The target is a DUF2384 domain-containing protein from Alphaproteobacteria, and the sequence used here may be a single domain of it.

Target sequence: MTETGLMVAEYALPEDDMVARAAALLGGPDVLDRDVRTRLGAHELLRAGLPVAALERVLSLTARDGPARLDEDEVLTRALGLSRRTYQRWKLRDGPVSADAGNRIWMLASLIAQAEDALGSRAAALEWFARPALALDGRTPLSLLETPAGQELVRQALIRIDQGVYT

The binder is a 64-residue miniprotein that meets the target through two helices, called helix 1 and helix 2 below.

Starting binder sequence: SKEEKLARNDRNEEDYRARRRFLKGALKAASGPEDAEERERIRRELRQATLDFLDKNEAILAAP

Predicted structure:
Amino acid sequence: MTETGLMVAEYALPEDDMVARAAALLGGPDVLDRDVRTRLGAHELLRAGLPVAALERVLSLTARDGPARLDEDEVLTRALGLSRRTYQRWKLRDGPVSADAGNRIWMLASLIAQAEDALGSRAAALEWFARPALALDGRTPLSLLETPAGQELVRQALIRIDQGVYT
Amino acid sequence: SKEEKLARNDRNEEDYRARRRFLKGALKAASGPEDAEERERIRRELRQATLDFLDKNEAILAAP
């Protein structure tokens, strides 16, 4: 008997492709101990709690040692709402990050995946996050991630770049 | 002016979307085993389209 709550995977939505890509950015099944392909699966992952390794994965994606990298302190503070001290403390723990941190880590991975789709590469996505954008009133996309309203502005800007339509 | 920059940005985004859509269509059409070199050429052009988009966005921001 198939689980009725999982039949959504049979009729995958376009957003579900982004979910699978976001989960891969966080390290995939090797890091997350589950194969996340749907929004319901992501919901369950986030309720269970993200491992610190997922945080380490997203930070390593954005590391400063290349021309298309983000400043790690800006990522921690603006996107994730974390101090470096809190991050270092969690690296020493054996358990999941806080629920709030998990939600923000997921938001960041999802936006990077969306930007990769709109701009065609990881390097282009990261460069876009770091650069002031006229569509964002001269702000960098990274600087807007501190609040849910700013996160939505970034998401809409990527939709516009990809599709050209939003209201 | 800010309004001129925004209009240039809109055109840059529109040009990028059109170029990307065309190249993705060409990539889909080049689906046979003998099209492997053509697919790789199209992938290189997709990368270049993205770089051109980002460079032009930077130039618009830098303009007086």

All structures and binding effects on this page are computed; none has been measured.

The site on the target combines helix surface with loops. One greasy area is formed by L119 and I161, with A118 and A124 close by. Another centers on L134 in the loop running from R131 to G138, where P132 and A133 also sit. Charged groups surround them: D117, E127, D137 and D162 are acidic, while R131 and R160 are basic.

In the starting model, helix 1 of the binder places K5, L6 and N9 against target L134, and K2 forms a salt bridge with target D137. Further along, E13 pairs with target R160, while Y16, R17 and R20 reach backbone groups of the target. Helix 2 adds T50 and F53 near target L119, L54 on A124, E58 paired with R131, and I60 and L61 near L134. Each round below tests replacements on the template, the best design so far.

## Round 1: F53I

Following F53I, the binder–target complex is predicted to show impaired binding, so the template stays as it is. F53, on helix 2 of the binder, packs against L119 and I161 of the target. With I53 the model gives no bound arrangement that can be trusted, so the new contacts are unknown. Isoleucine is smaller and has no aromatic ring, so it probably covers this greasy pair less well.

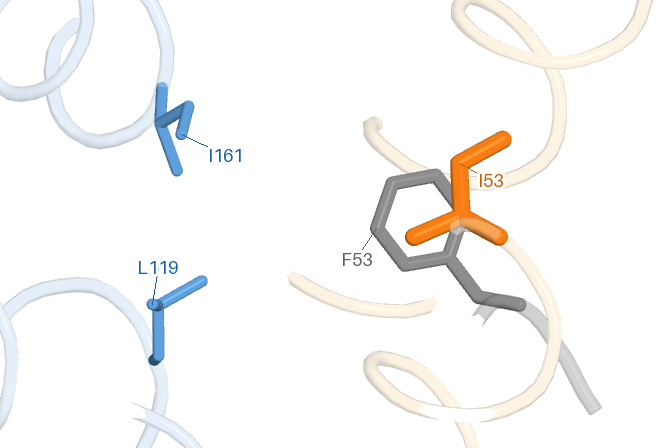
F53I in close-up, with the old side chain in gray, the new one in orange and target residues L119 and I161 in blue. These views use one predicted model apiece and draw its polar contacts as dashes; a bond that most other predictions lack is treated as absent in the text.

## Round 2: L6I/L61F

Assessed with L6I/L61F in place, the binder is predicted to underperform the template, which is kept. In the template, L6 on helix 1 rests on target L134, and L61 near the end of helix 2 covers target P132 and L134. The variant's pose is too uncertain to read. Both new side chains are still hydrophobic, so a change in shape may matter more than a change in polarity. The round can't say which replacement is responsible.

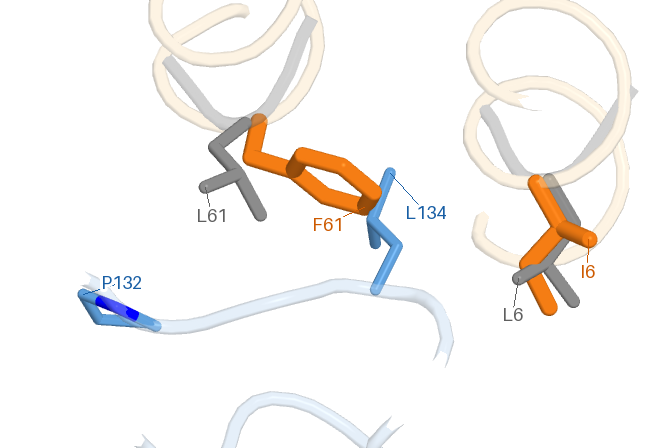
L6I and L61F laid onto the earlier design's pose, near target residues P132 and L134.

## Round 3: L6Y/N57F

Swapping in L6Y/N57F is expected to leave the binder a weaker binder of the target, and the template doesn't change. L6 again starts out packed on target L134, whereas N57 on helix 2 only grazes target P132. The model offers no reliable contacts for Y6 or F57. Two bulky rings arriving together may be hard to fit around this loop, but the effects of the two replacements aren't separated.

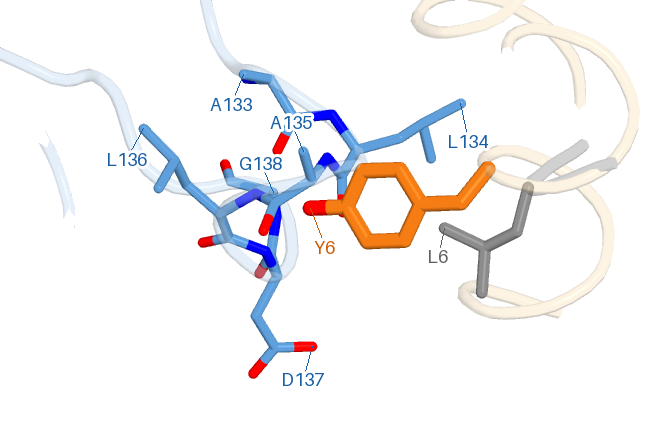
L6Y laid onto the earlier design's pose, near target residues A133 to G138.

## Round 4: E13V/T50V/L61Q

Scored: E13V/T50V/L61Q. Predicted verdict: loss, and the template is retained. Before the change, binder E13 forms a salt bridge with target R160, T50 makes a side-chain hydrogen bond to the backbone of target L119 and packs on it, and L61 covers P132 and L134. How the three new side chains sit is unclear. Polar glutamine is a poor match for the greasy patch under L61, which may contribute, but no single replacement can be held responsible.

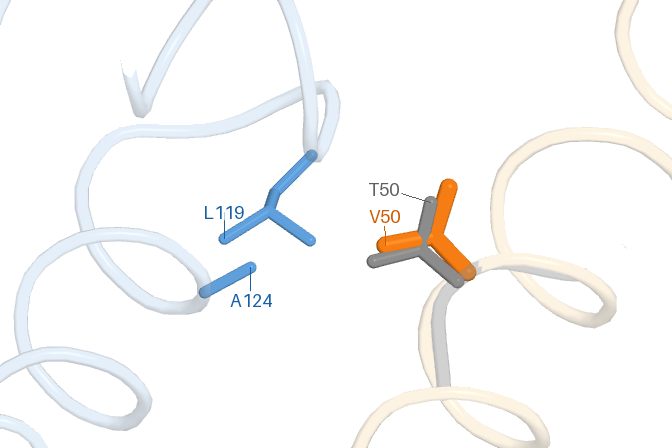
T50V laid onto the earlier design's pose, near target residues L119 and A124.

## Round 5: E13L

Following E13L, the binder–target complex is predicted to show improved binding, and L13 is carried forward in the template. E13 on helix 1 loses its salt bridge with target R160; L13 packs on target I161 instead. Nearby, binder Y16 no longer packs on I161, and R17 exchanges a hydrogen bond to the backbone of R160 for one to the backbone of Q163, losing its packing on D162. Since this replacement is tested alone, the gain belongs to it. Leucine's hydrophobic side chain probably suits I161 well enough to outweigh the lost charge pair.

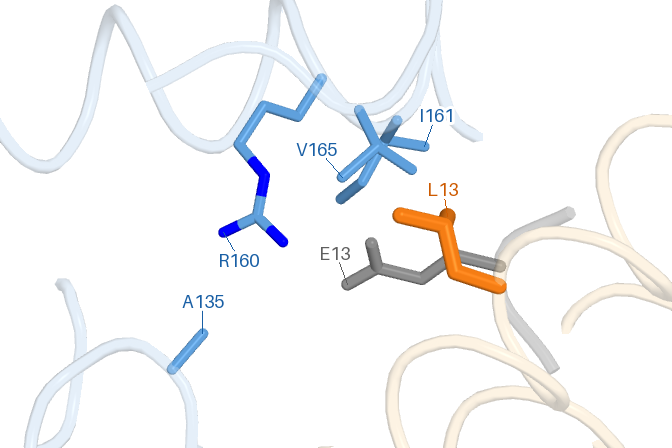
E13L in close-up, with target residues A135, R160, I161 and V165.

## Round 6: L54Q/L61Q

Assessed with L54Q/L61Q, the binder is predicted to fall far below the template, which stays in place. In the current template, L54 packs on target W128 and R131, and its backbone also hydrogen-bonds to R131. L61 covers target P132, L134 and G138. With both leucines replaced, no dependable pose emerges. Glutamine is polar at both positions, so the likely cost is lost hydrophobic cover, though the share due to each position is unknown.

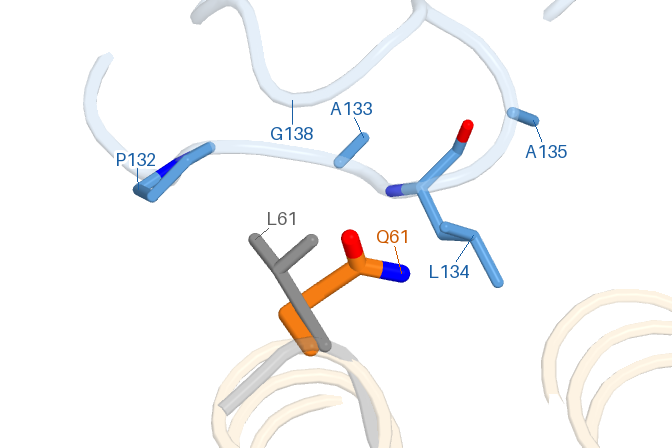
L61Q laid onto the earlier design's pose, near target residues P132, A133, L134, A135 and G138.

## Round 7: K5L/L54V

Swapping in K5L/L54V is expected to leave the binder a much weaker binder of the target, so the template is unchanged. K5 on helix 1 makes only slight contact with target L134 at this stage, while L54 packs on W128 and R131. The model doesn't place either new side chain with confidence. Valine is shorter than leucine and may fill less of the space beside W128, but the pairing with K5L leaves the cause open.

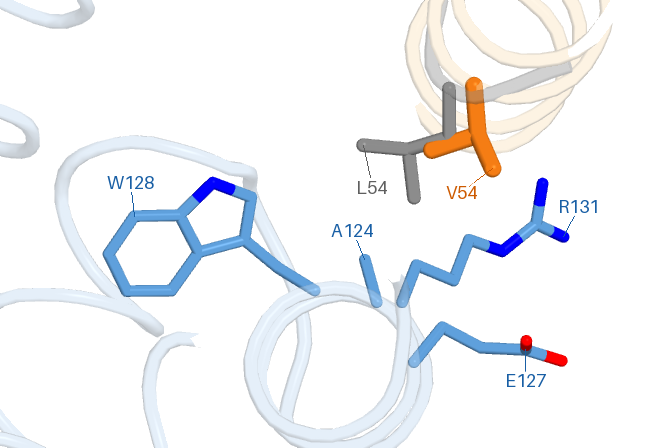
L54V laid onto the earlier design's pose, near target residues A124, E127, W128 and R131.

## Round 8: K5M/L61K

Scored: K5M/L61K. Predicted verdict: a large loss, with the template kept. K5 has little contact with target L134 to lose, whereas L61 packs on target P132, L134 and G138. The resulting arrangement can't be read with confidence. Lysine at position 61 brings a charge to a largely hydrophobic spot, a plausible handicap, although the contribution of K5M isn't isolated.

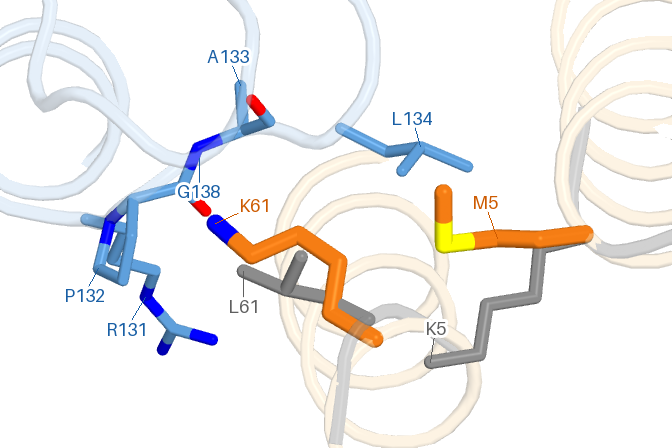
K5M and L61K laid onto the earlier design's pose, near target residues R131, P132, A133, L134 and G138.

## Round 9: L54F/N57E

Following L54F/N57E, the binder–target complex is predicted to show improved binding, and both replacements join the template. F54 keeps the packing on target W128 and R131 and the backbone hydrogen bond to R131, then adds contacts with L119, A124 and E127. N57 had no lasting contact; E57 packs on target A133 and L134, and its side chain hydrogen-bonds to the backbone of L134. Elsewhere, binder Y16 regains I161, while D55 loses a salt bridge with target R131. The larger aromatic ring of F54 probably helps by covering more surface, but the two replacements share the credit.

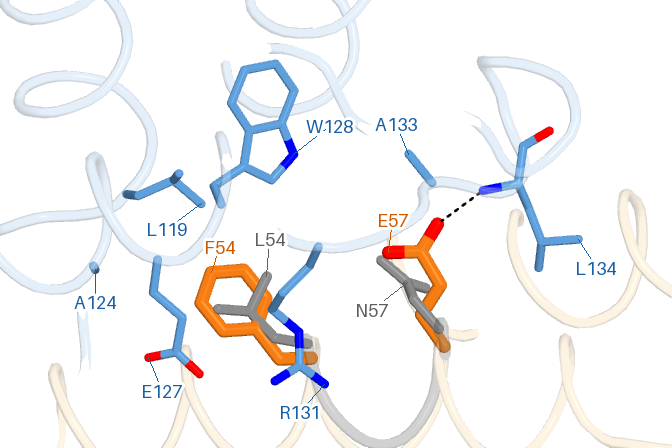
L54F and N57E in close-up, with target residues L119, A124, E127, W128, R131, A133 and L134.

## Round 10: Y16H/E58I

Assessed with Y16H/E58I, the binder is predicted to do far worse than the template, which remains. Y16 on helix 1 packs on target L119 and I161, and E58 on helix 2 holds a salt bridge with target R131. Neither new side chain has a trustworthy position. Histidine is smaller and less hydrophobic than tyrosine, so it may suit the greasy pair poorly; how much E58I adds is unknown.

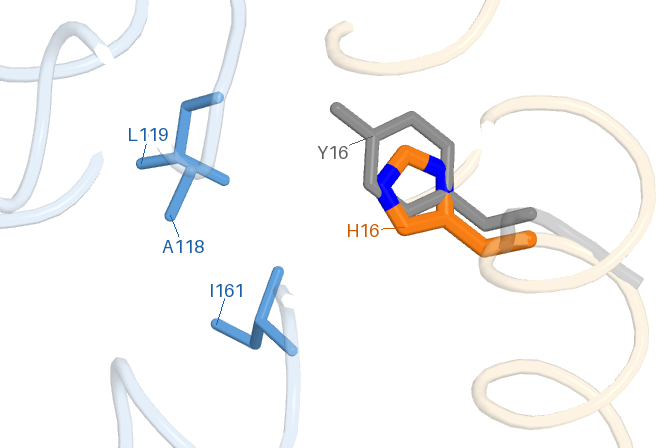
Y16H in close-up, with target residues A118, L119 and I161.

## Round 11: L27K/D55Y

Swapping in L27K/D55Y is expected to leave the binder a far weaker binder of the target, and the template holds. L27, on helix 1, has no lasting target contact, and D55, on helix 2, only brushes target R131. No clear bound pose is available for the variant. The template's contacts therefore don't explain so large a drop, nor do they show which replacement causes it.

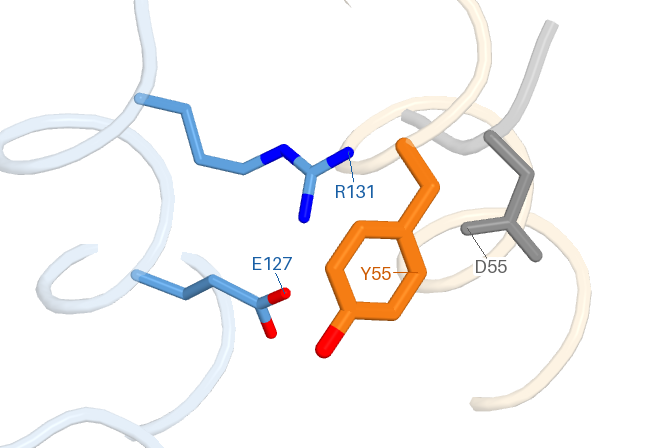
D55Y laid onto the earlier design's pose, near target residues E127 and R131.

## Round 12: A7R/T50V

Scored: A7R/T50V. Predicted verdict: gain, and both replacements enter the template. Position 7 on helix 1 has no steady target contact before or after. T50 gives up its side-chain hydrogen bond to the backbone of target L119 and its packing on A124, while V50 still packs on L119. Binder K5 also settles against target L134. Valine's hydrophobic side chain may suit L119, but the round doesn't separate it from A7R.

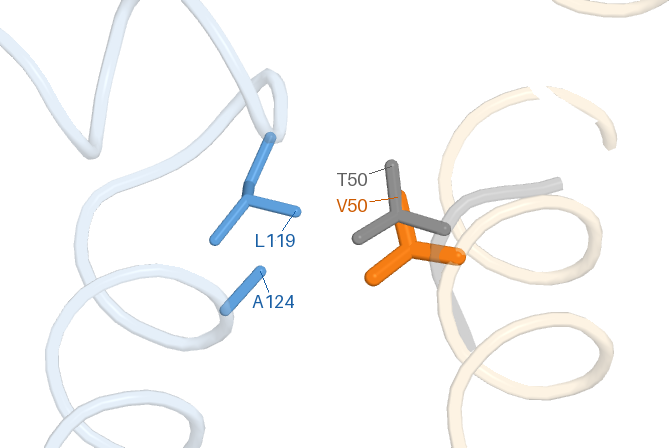
T50V in close-up, with target residues L119 and A124.

## Round 13: N9Y

Following N9Y, the binder–target complex is predicted to show impaired binding, so N9 stays in the template. N9 on helix 1 packs on target L134. Y9 keeps that contact and adds A135, yet binder E57 loses its packing on L134. The larger tyrosine may crowd its surroundings; in any case, the extra contact doesn't bring a predicted gain.

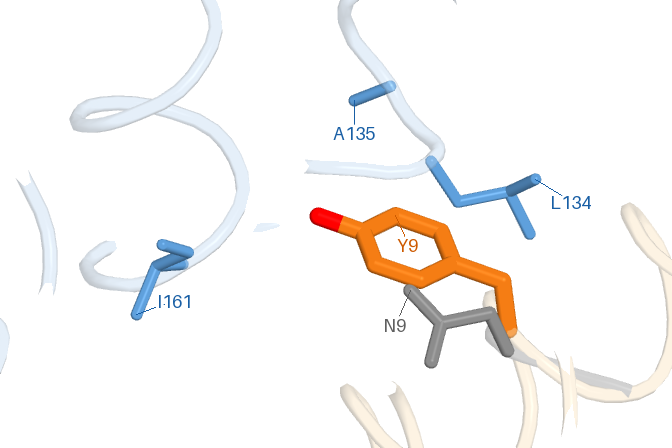
N9Y in close-up, with target residues L134, A135 and I161.

## Round 14: K24A

Assessed with K24A, the binder is predicted to perform about like the template, which is left as it is. K24, on helix 1, makes only fleeting contact with target D117, and A24 makes no steady contact at all. So little is lost that a near-neutral result is unsurprising.

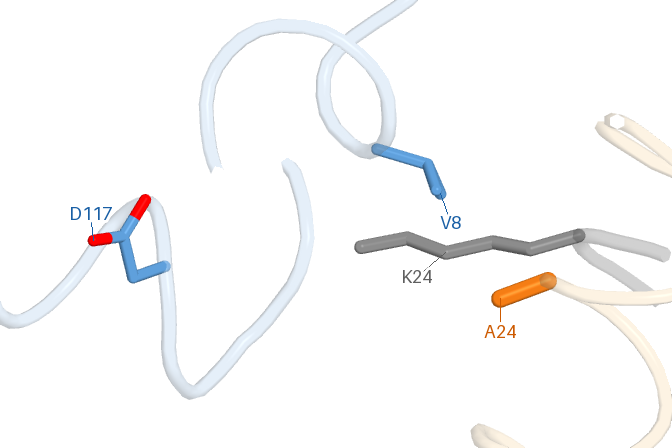
K24A in close-up, with target residues V8 and D117.

## Round 15: R47E

Swapping in R47E is expected to leave the binder about as good a binder of the target, and the template keeps R47. Neither side chain at this helix 2 position has a steady target contact, so even a reversal of charge has little to act on directly. Other contacts shift: binder F54 gains packing on target A124, while binder D10 loses a salt bridge with target R160.

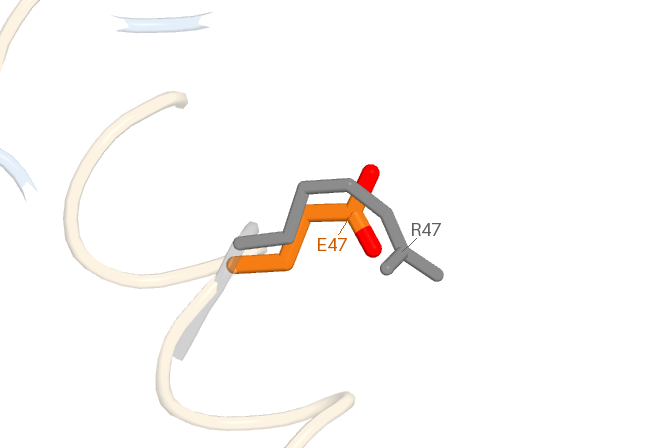
R47E in close-up, with no target residue near enough to be drawn.

## Round 16: Y16F/L51R/E58A

Scored: Y16F/L51R/E58A. Predicted verdict: gain, and all three replacements are carried forward. F16 loses tyrosine's side-chain hydrogen bond to the backbone of target A118 but still packs on I161. L51 had no steady contact; R51 forms a salt bridge with target E127, although it also lies near the like-charged R131. A58 gives up the salt bridge with R131 and scarcely meets it. Binder R20 trades its salt bridge with target D162 for a hydrogen bond to the backbone of I161. The new pairing of opposite charges at R51 may help, but the gain belongs to the set.

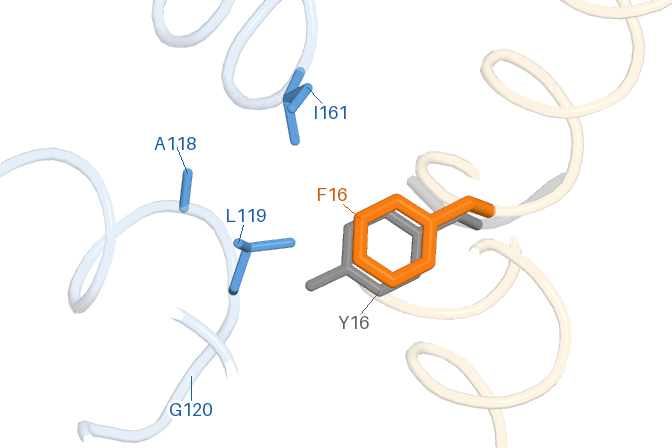
Y16F in close-up, with target residues A118, L119, G120 and I161.

## Round 17: N9Y/F16Y

Following N9Y/F16Y, the binder–target complex is predicted to show impaired binding, and the template stands. Y9 again packs on target L134 and A135, and Y16 recovers the hydrogen bond to the backbone of A118 while still packing on I161. Binder F53 also gains contacts with L119 and I161. Against this, R20 loses its hydrogen bond to the backbone of I161, and I60 loses L134. The bulk of Y9 may again be unhelpful, but the effect of F16Y isn't isolated.

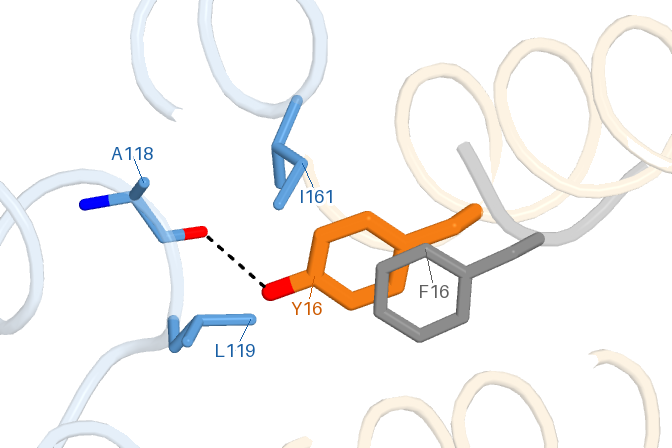
F16Y in close-up, with target residues A118, L119 and I161.

## The final design

The best design overall is the template from round 16, which carries A7R, E13L, Y16F, T50V, L51R, L54F, N57E and E58A. It is predicted to be far better than the starting binder, and its modelled interface is confident.

Final binder sequence: SKEEKLRRNDRNLEDFRARRRFLKGALKAASGPEDAEERERIRRELRQAVRDFFDKEAAILAAP

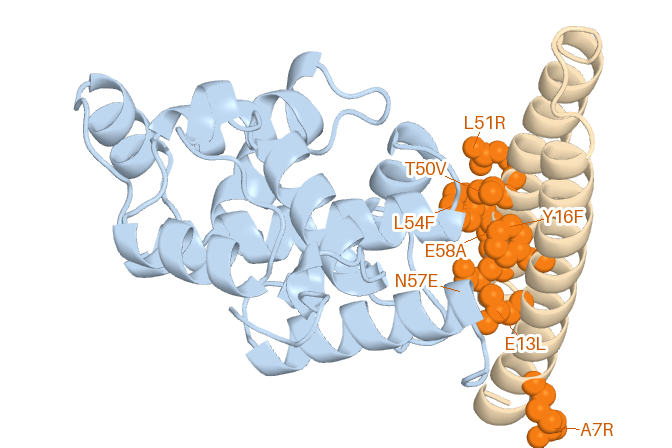
The whole final complex, with the target in pale blue, the binder in pale orange and the side chains that differ from the start as orange spheres.

## What this target wants from a binder

The predictions favor hydrophobic cover over two parts of the target, with polar and charged contacts around it. Near target I161 and L119, the clearest lesson is leucine at position 13, which improves the prediction when tested alone. F53 is worth keeping, since isoleucine there does worse. Position 16 seems to want an aromatic side chain: phenylalanine is in the best design and histidine appears in a far weaker one, though both were tested in company. Valine at position 50 is acceptable in the final setting, but its own effect is unknown.

Beside target W128 and R131, phenylalanine at position 54 looks favorable, while valine and glutamine appear only in much weaker combinations. Around target L134, leucine at positions 6 and 61 is the safer choice, because every combination that changes either one does worse. Position 9 favors asparagine over the bulkier tyrosine, and E57 offers both packing and a hydrogen bond.

For charge, the final model pairs K2 with target D137 and R51 with target E127, while R17 and R20 reach the target's backbone. K2, R17 and R20 were never varied, so their importance is inferred from contacts alone. Positions 24 and 47 tolerate the single changes tried. The main things to avoid are polar or charged side chains in place of the leucines facing the greasy loop, and extra bulk at position 9. A lost salt bridge isn't always costly: E13L is predicted to help despite losing one.